The target is a four-helix bundle copper-binding protein.

Target sequence: MALTQIDHVSEDEEMQECIDSCLECAQACEWCADECADEGEEMAECLRLCRDVADLVSLHARFMARNSGYSSDVAAITADACEECADECEQHDAEHCQVCADVLRDCAETCRNMASA

Starting nanobody binder, numbered sequentially along its chain: EVQLVESGGGVVQPGGSLRLSCAASGSSASPRPMYWYRQAAGIERELIATILFGGSAKYVDSVKGRFTISRDNSENTMYLQMNSLRAEDTGLYYCAAVRILLLRPVFYWGQGTLVTVSS

The two are predicted to dock like this:
């Protein structure tokens, strides 16, 4: 009967959603950065921001997974970085920039929600 | 694998309204960005609206103020409310979604639903 006391942890659903969005965002940003690398100096800022965001969202997912005491602070920084990167990507007509911007905006929202928790 | 199924297309007079639906299934994780595209005869498929998981939406200028995209994440369904329809809105309307898998975008498409605006 002891195992019947363990409820399915529904509050972890929001954290799991953010982890999933962060990991997908990391992949999108690495893809976008790789595409930008072939497109010259006009894309240099997009490339730099995408690489920084890929690192930040990956770190944030790891901190959430282990309930780090720094998780909410990293979430706030990560949300800001995602929005800055999305602003940069949206300035470019390239498909990889526009798709990445959509993923970044979505990830910023989930990270912002985790910063408030 | 994500499977997308559109419905709600039909014949309508100019000035009329239609509501399209797109049911998503077949994946353990919901697609986060979702899209409506349309294709008129003789032209390339064009993006007309985007919606993010949290509900934020974007539109091309030609449909702003007339079309509204929305989603119900609990039912994995996206909608397009089309008001003040015009003849140039005639075309095949596709639901689309993207996942990033193995560092590459993977786009999923429905088979389309036909919208005909005729007097």
């Amino acid at each position: 009967m002891a195992l019947t006391q363990i409820d399915h942890v529904s509050e972890d659903e929001e954290m799991q959603e953010c982890i999933d969005s962060c990991l997908e965002c990391a992949q999108a940003c690495e893809w976008c950065a790789d595409e930008c690398a072939d497109e010259g100096e006009e894309m240099a800022e997009c490339l730099r921001l995408c690489r920084d965001v890929a690192d930040l969202v990956s770190l944030h997912a790891r901190f959430m997974a282990r309930n780090s005491g720094y998780s909410s602070d990293v979430a706030a920084i990560t949300a800001d970085a995602c929005e800055e990167c999305a602003d940069e990507c949206e300035q470019h007509d390239a498909e990889h920039c526009q798709v990445c911007a959509d993923v970044l905006r979505d990830c910023a929202e989930t990270c912002r929600n985790m910063a408030s928790a | 694998e994500v499977q997308l199924v559109e419905s709600g297309g039909g014949v309508v007079q100019p000035g009329g309204s239609l509501r399209l639906s797109c049911a998503a299934s077949g994946s353990s994780a919901s697609p986060r960005p979702m899209y409506w595209y349309r294709q008129a005869a003789g032209i390339e498929r064009e993006l007309i609206a985007t919606i993010l998981f949290g509900g934020s939406a974007k539109y091309v200028d030609s449909v702003k103020g007339r079309f509204t995209i929305s989603r119900d994440n609990s039912e994995n369904t996206m909608y397009l409310q089309m008001n003040s329809l015009r003849a140039e809105d005639t075309g095949l309307y596709y639901c689309a979604a993207v996942r990033i898998l193995l560092l590459r975008p993977v786009f999923y498409w429905g088979q389309g639903t036909l919208v005909t605006v005729s007097s």

All structures and outcomes here are model predictions, untested by experiment.

## Variant 1

Problem: In what direction, if any, would the binder substitutions Arg32 to Lys and Leu101 to Phe move binding?

Solution: Downward, by prediction. Arg32 in CDR1 forms salt bridges with target Glu17 and Asp106, while Leu101 in CDR3 grazes target Gln27. The variant cannot be placed reliably, and neither substitution can be blamed alone. The start remains the working design.

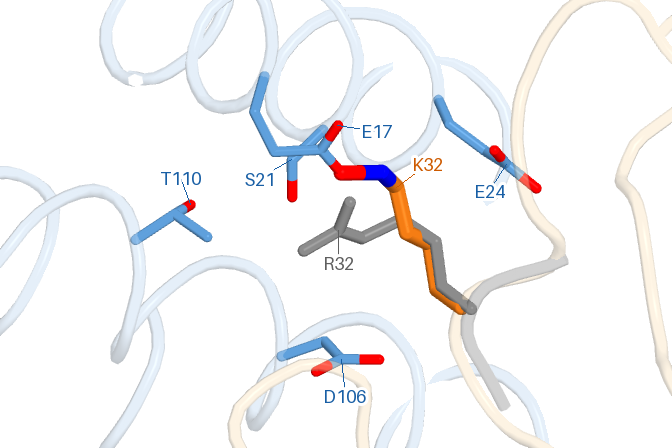
Arg32 to Lys, with the old side chain gray, the new one orange, and target residues including Glu17 and Asp106 blue. Only one of the repeated predictions is pictured each time, with dashes for its possible hydrogen bonds; the discussion ignores those that don't recur across predictions.

## Variant 2

Problem: Verdict on Leu52 to Arg?

Solution: Detrimental, as modelled. Leu52 in CDR2 rests against target Asp102 and Arg105. No dependable complex emerges with arginine, which may fit poorly where the compact leucine sat.

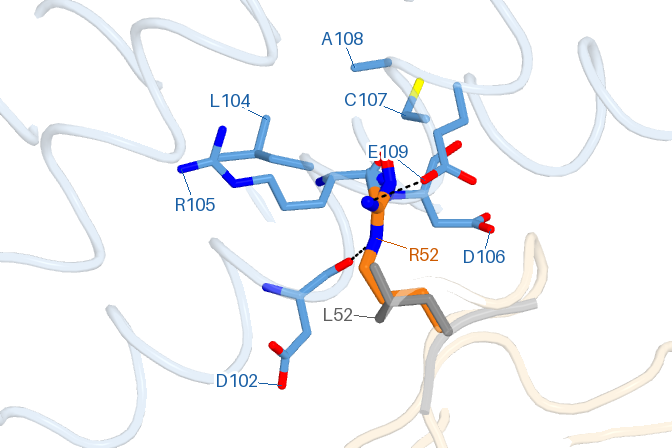
Leu52 to Arg, with target Asp102, Arg105 and Asp106.

## Variant 3

Problem: Is Leu101 to Phe with Leu103 to Thr a help, a hindrance, or neither?

Solution: A predicted hindrance. Both sit in CDR3 beside target Gln27, which Leu103 holds through packing and a backbone hydrogen bond. The smaller threonine may pack less well, but the variant's placement is uncertain and Phe101 could also be responsible.

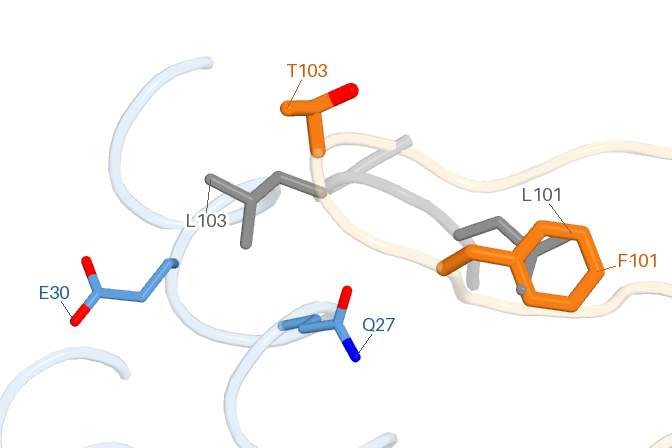
Leu103 to Thr and Leu101 to Phe, with target Gln27 and Glu30.

## Variant 4

Problem: If Pro105 to Met were the only difference from the working design, would binding remain the same?

Solution: No, it is expected to decrease. Pro105 in CDR3 lies against target Trp31, and methionine yields no convincing complex. Proline's ring may both suit the flat tryptophan and restrain the loop.

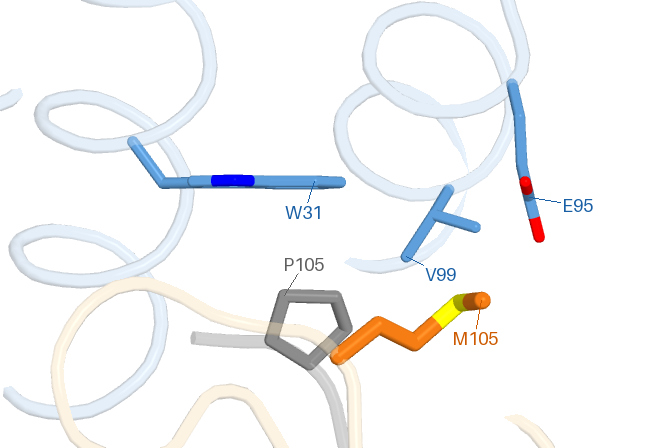
Pro105 to Met, with target Trp31, Glu95 and Val99.

## Variant 5

Problem: Which way, if any, would Phe53 to Arg move binding?

Solution: Downward, in the model. Phe53 in CDR2 touches target Glu17 and hydrogen-bonds through its backbone to target Asp106. Arginine gives no trustworthy arrangement despite these acidic neighbours, and the contacts do not explain why.

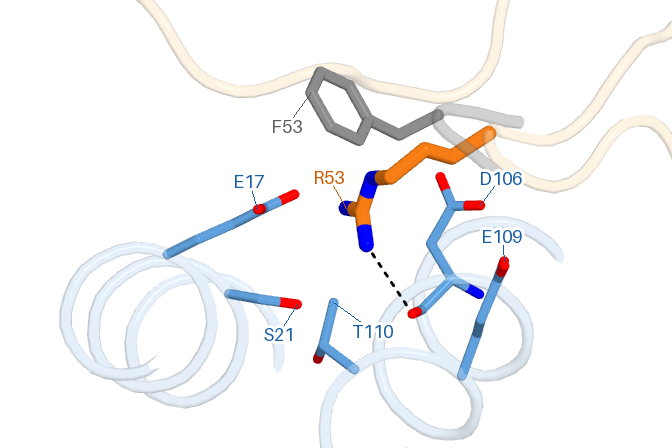
Phe53 to Arg, with target Glu17 and Asp106.

## Variant 6

Problem: What is the verdict on Leu52 to Asn?

Solution: Detrimental to predicted binding. The leucine lying against target Asp102 and Arg105 becomes polar, and the binder's position becomes uncertain. Since arginine also loses, this site probably prefers nonpolar packing.

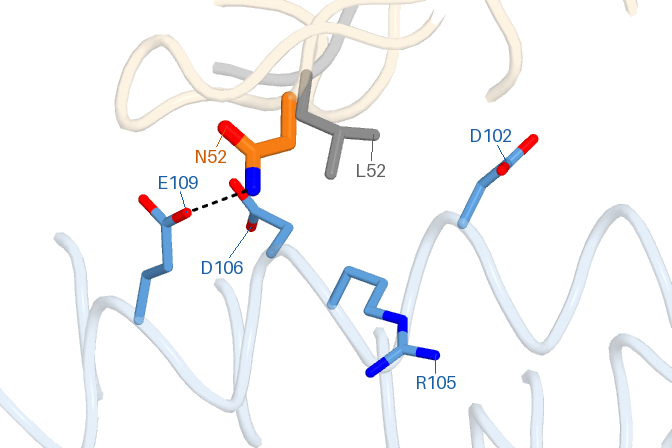
Leu52 to Asn, with target Asp102 and Arg105.

## Variant 7

Problem: Would you call Leu103 to Phe a help, a hindrance, or neither?

Solution: A help, by prediction. Phe103 keeps the backbone hydrogen bond and packing with target Gln27 and also reaches target Glu30. Its broader ring plausibly covers more of the helix. This becomes the working design.

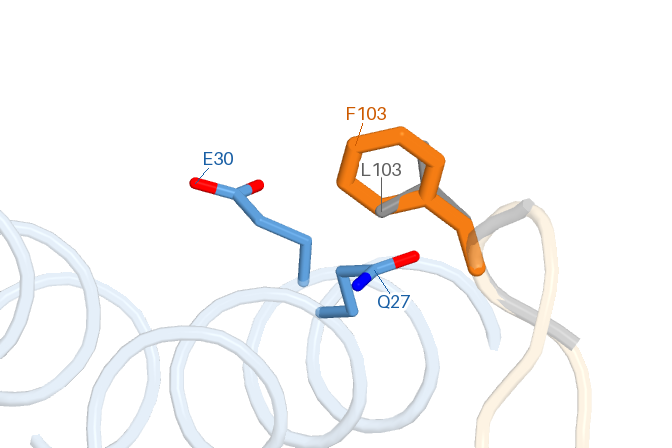
Leu103 to Phe, with target Gln27 and Glu30.

## Variant 8

Problem: With Arg32 to Ile as the only change, would binding remain the same?

Solution: Yes, roughly, as computed. The salt bridges to target Glu17 and Asp106 disappear, as does binder Ser56's hydrogen bond to target Glu109. New contacts may compensate: binder Pro31, Gly54 and Arg99 engage target Ser21, Asp106 and Glu24, respectively. The working design keeps Arg32.

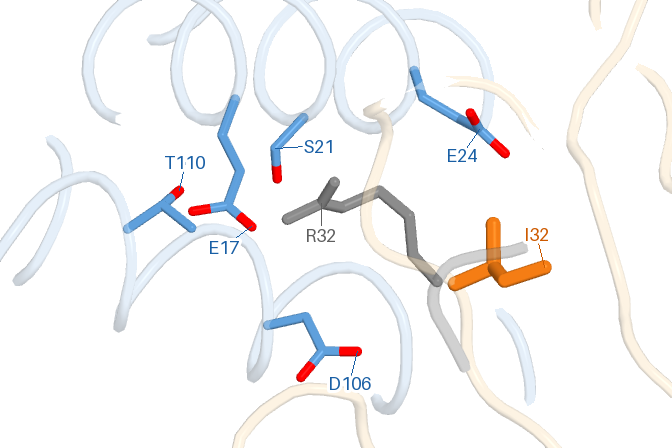
Arg32 to Ile, with target Glu17, Glu24 and Asp106.

## Variant 9

Problem: In what direction, if any, would Pro105 to Ile move binding?

Solution: Sharply downward, by prediction. Without proline against target Trp31, the model again finds no reliable complex. Isoleucine and methionine are both hydrophobic, so proline's shape or backbone constraint seems to be what matters.

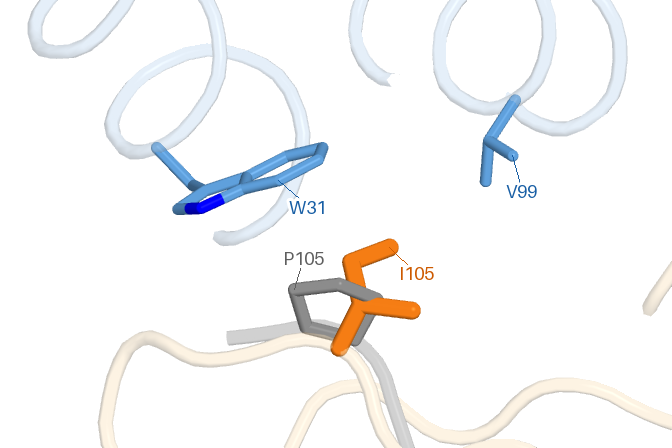
Pro105 to Ile, with target Trp31 and Val99.

## Variant 10

Problem: Verdict on Ser56 to Gly with Phe103 to Tyr?

Solution: About neutral, as modelled. Glycine in CDR2 gives up serine's hydrogen bond to target Glu109, while tyrosine preserves the contacts with target Gln27 and Glu30. Either both effects are small or they cancel. Neither substitution is kept.

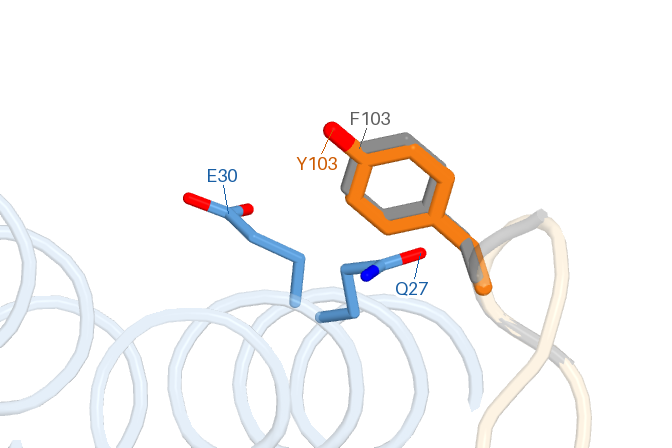
Phe103 to Tyr, with target Gln27 and Glu30.

## Variant 11

Problem: Is Tyr35 to Met with Phe103 to Met a help, a hindrance, or neither?

Solution: A large predicted hindrance. Tyr35 in CDR1 touches and hydrogen-bonds to target Asp102, while Phe103 covers target Gln27 and Glu30. The variant has no credible docking. Losing the hydroxyl or either aromatic ring could account for that.

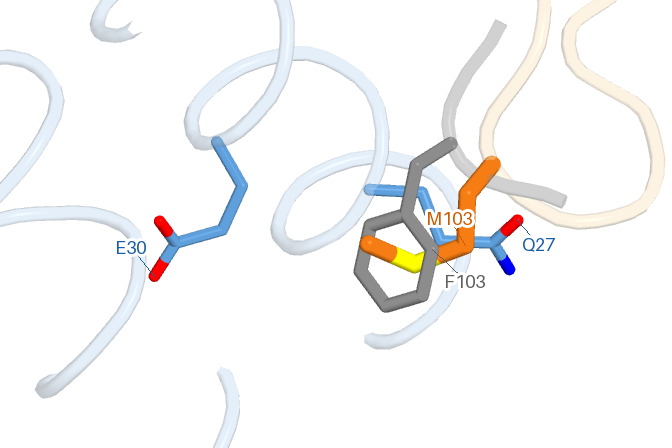
Phe103 to Met, with target Gln27 and Glu30.

## Variant 12

Problem: If Arg99 to Lys and Ile100 to Leu were the only differences, would binding remain the same?

Solution: No, it is predicted to fall steeply. In CDR3, Arg99 forms a salt bridge with target Glu24, and Ile100 fits against target Glu24, Gln27 and Ala28. Charge and hydrophobicity are conserved, yet no reliable complex results, suggesting that exact shape matters at one or both positions.

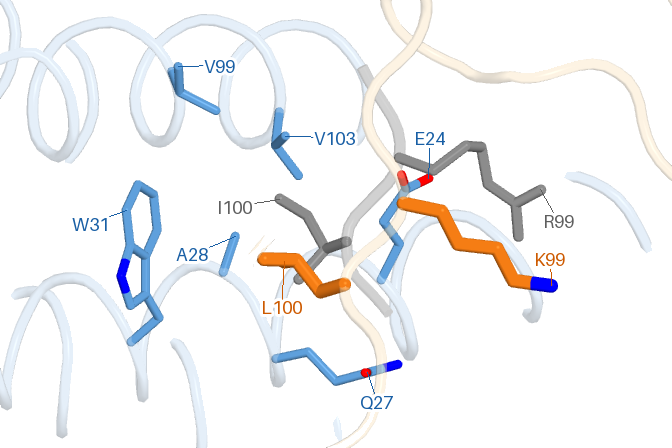
Ile100 to Leu and Arg99 to Lys, with target Glu24, Gln27 and Ala28.

## Variant 13

Problem: Which way, if any, would Pro33 to Val with Phe103 to Tyr move binding?

Solution: Strongly upward, in the model. Pro33 in CDR1 touches target Asp102 and Val103, whereas valine retains only the former. Tyr103 keeps phenylalanine's contacts, leaving the gain unexplained. Tyrosine's presence in neutral variant 10 hints at a role for valine without isolating it. Both substitutions enter the working design.

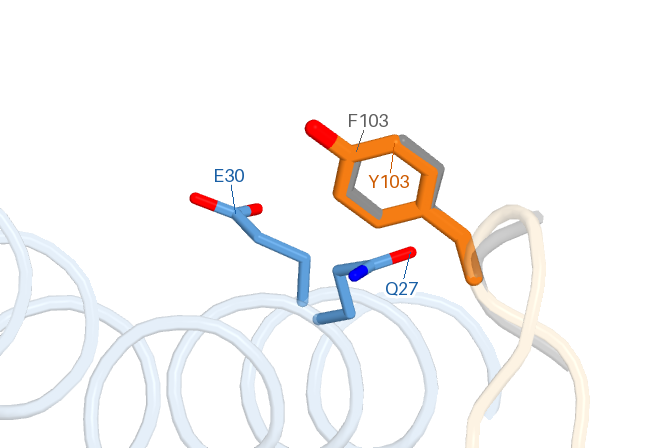
Phe103 to Tyr, with target Gln27 and Glu30.

## Variant 14

Problem: Your verdict on Ser28 to Thr with Leu101 to Gly?

Solution: Detrimental, by prediction. Before and after, position 28 in CDR1 makes no lasting contact and position 101 only brushes target Gln27. However, binder Arg99 loses its salt bridge to target Glu24, and binder Leu102 and Tyr103 lose their backbone hydrogen bonds to target Gln27. Glycine may loosen CDR3, though it is not tested alone.

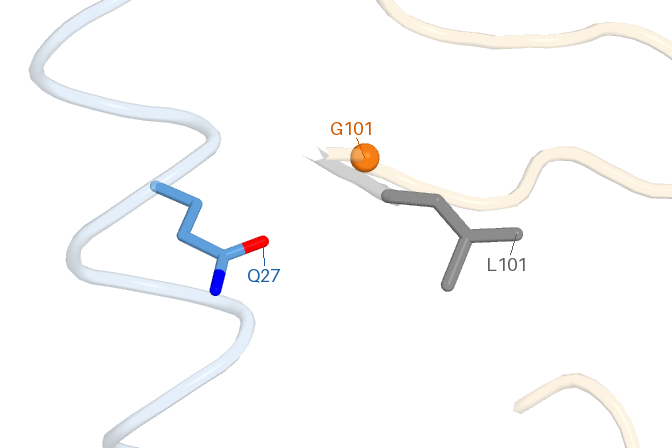
Leu101 to Gly, with target Gln27.

## Variant 15

Problem: Would Val98 to Leu with Leu102 to Asp be a help, a hindrance, or neither?

Solution: A large help to predicted binding. In CDR3, Leu98 settles against target Val99, which valine only skimmed. Binder Asp102 keeps the backbone hydrogen bond to target Gln27, although binder Ile100 loses its own to target Glu24. Leucine's longer reach may help, but aspartate could contribute too. Both are carried forward.

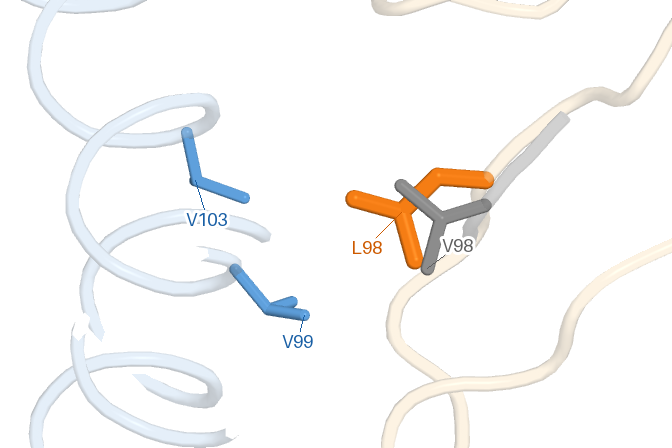
Val98 to Leu, with target Val99 and Val103.

## Variant 16

Problem: If only Arg32 to His were introduced, would binding remain the same?

Solution: Yes, it is expected to stay about level. Histidine replaces the salt bridges to target Glu17 and Asp106 with hydrogen bonds, while binder Arg99 and Ile100 gain contacts with target Glu24. A full positive charge seems dispensable here. Arg32 stays.

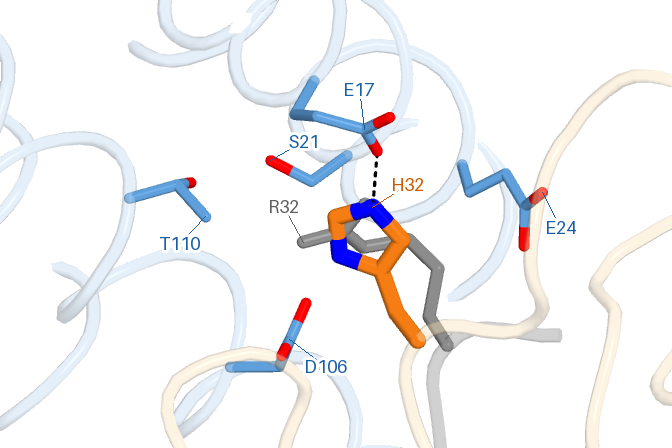
Arg32 to His, with target Glu17 and Asp106.

## Variant 17

Problem: In what direction, if any, would Phe53 to Lys with Leu101 to Tyr move binding?

Solution: No clear direction; predicted binding stays put. Lys53 gains a salt bridge to target Glu17 but drops the backbone hydrogen bond to target Asp106, and binder Arg99 loses its bridge to target Glu24. Tyr101, like leucine, scarcely meets target Gln27. Gains and losses may balance, and the working design is unchanged.

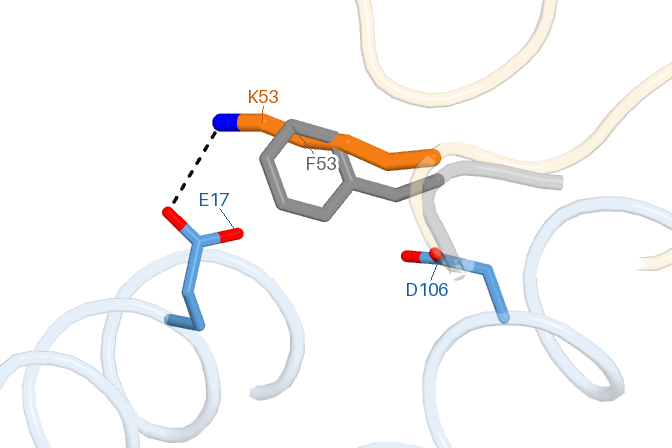
Phe53 to Lys, with target Glu17 and Asp106.

## Variant 18

Problem: Verdict on Gly54 to Ser with Pro105 to Asn?

Solution: Severely detrimental, as modelled. Ser54 in CDR2 adds a hydrogen bond to target Glu109, but Asn105 leaves target Trp31, which binder Val106 now touches. Binder Arg99, Ile100 and Asp102 lose contacts with target Glu24, Val103 and Gln27, respectively. CDR3 probably shifts without its proline, although serine may share the blame.

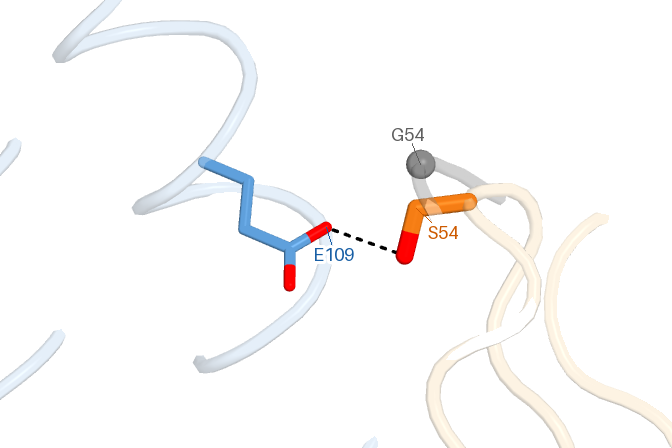
Gly54 to Ser, with target Glu109.

## What the target wants

The best design is variant 15, predicted to bind far better than the start. It carries Pro33 to Val, Val98 to Leu, Leu102 to Asp and Leu103 to Tyr.

Final sequence: EVQLVESGGGVVQPGGSLRLSCAASGSSASPRVMYWYRQAAGIERELIATILFGGSAKYVDSVKGRFTISRDNSENTMYLQMNSLRAEDTGLYYCAALRILDYRPVFYWGQGTLVTVSS

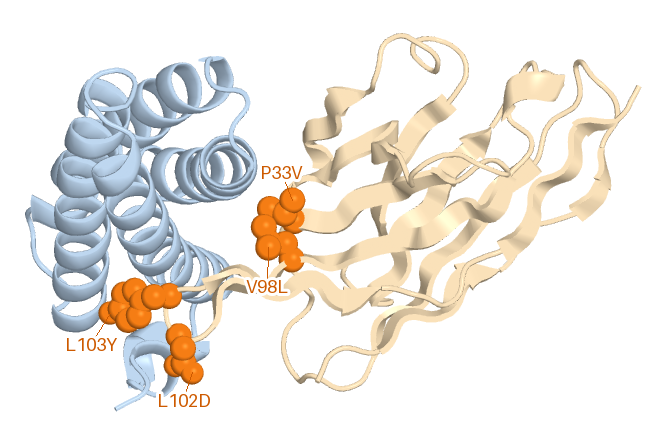
The final complex, with the target pale blue, the binder pale orange, and side chains that differ from the start as orange spheres.

The predictions favor a CDR3 that holds its shape against the target's helices. Binder Arg99 pairs with target Glu24, with Ile100 packed alongside, and the backbone at binder positions 102 and 103 hydrogen-bonds to target Gln27. An aromatic ring at binder position 103 reaches target Glu30, Pro105 meets target Trp31, and the nonpolar Leu98 and Phe107 cover target Val99.

In the other loops, the best design surrounds target Asp102 with Val33, the hydrogen-bonding Tyr35 and the positive Lys58, and lays the nonpolar Leu52 against target Arg105 and Asp106. Binder position 32 is more forgiving, accepting arginine, histidine or isoleucine.

The predictions argue against replacing binder Pro105, making position 52 polar or putting arginine at 53. Paired substitutions also suggest caution with glycine or phenylalanine at 101, methionine at 35 and 103, and even conservative swaps at 99 and 100. Although this target surface is acidic, the models favor close packing and a steady loop over added positive charge.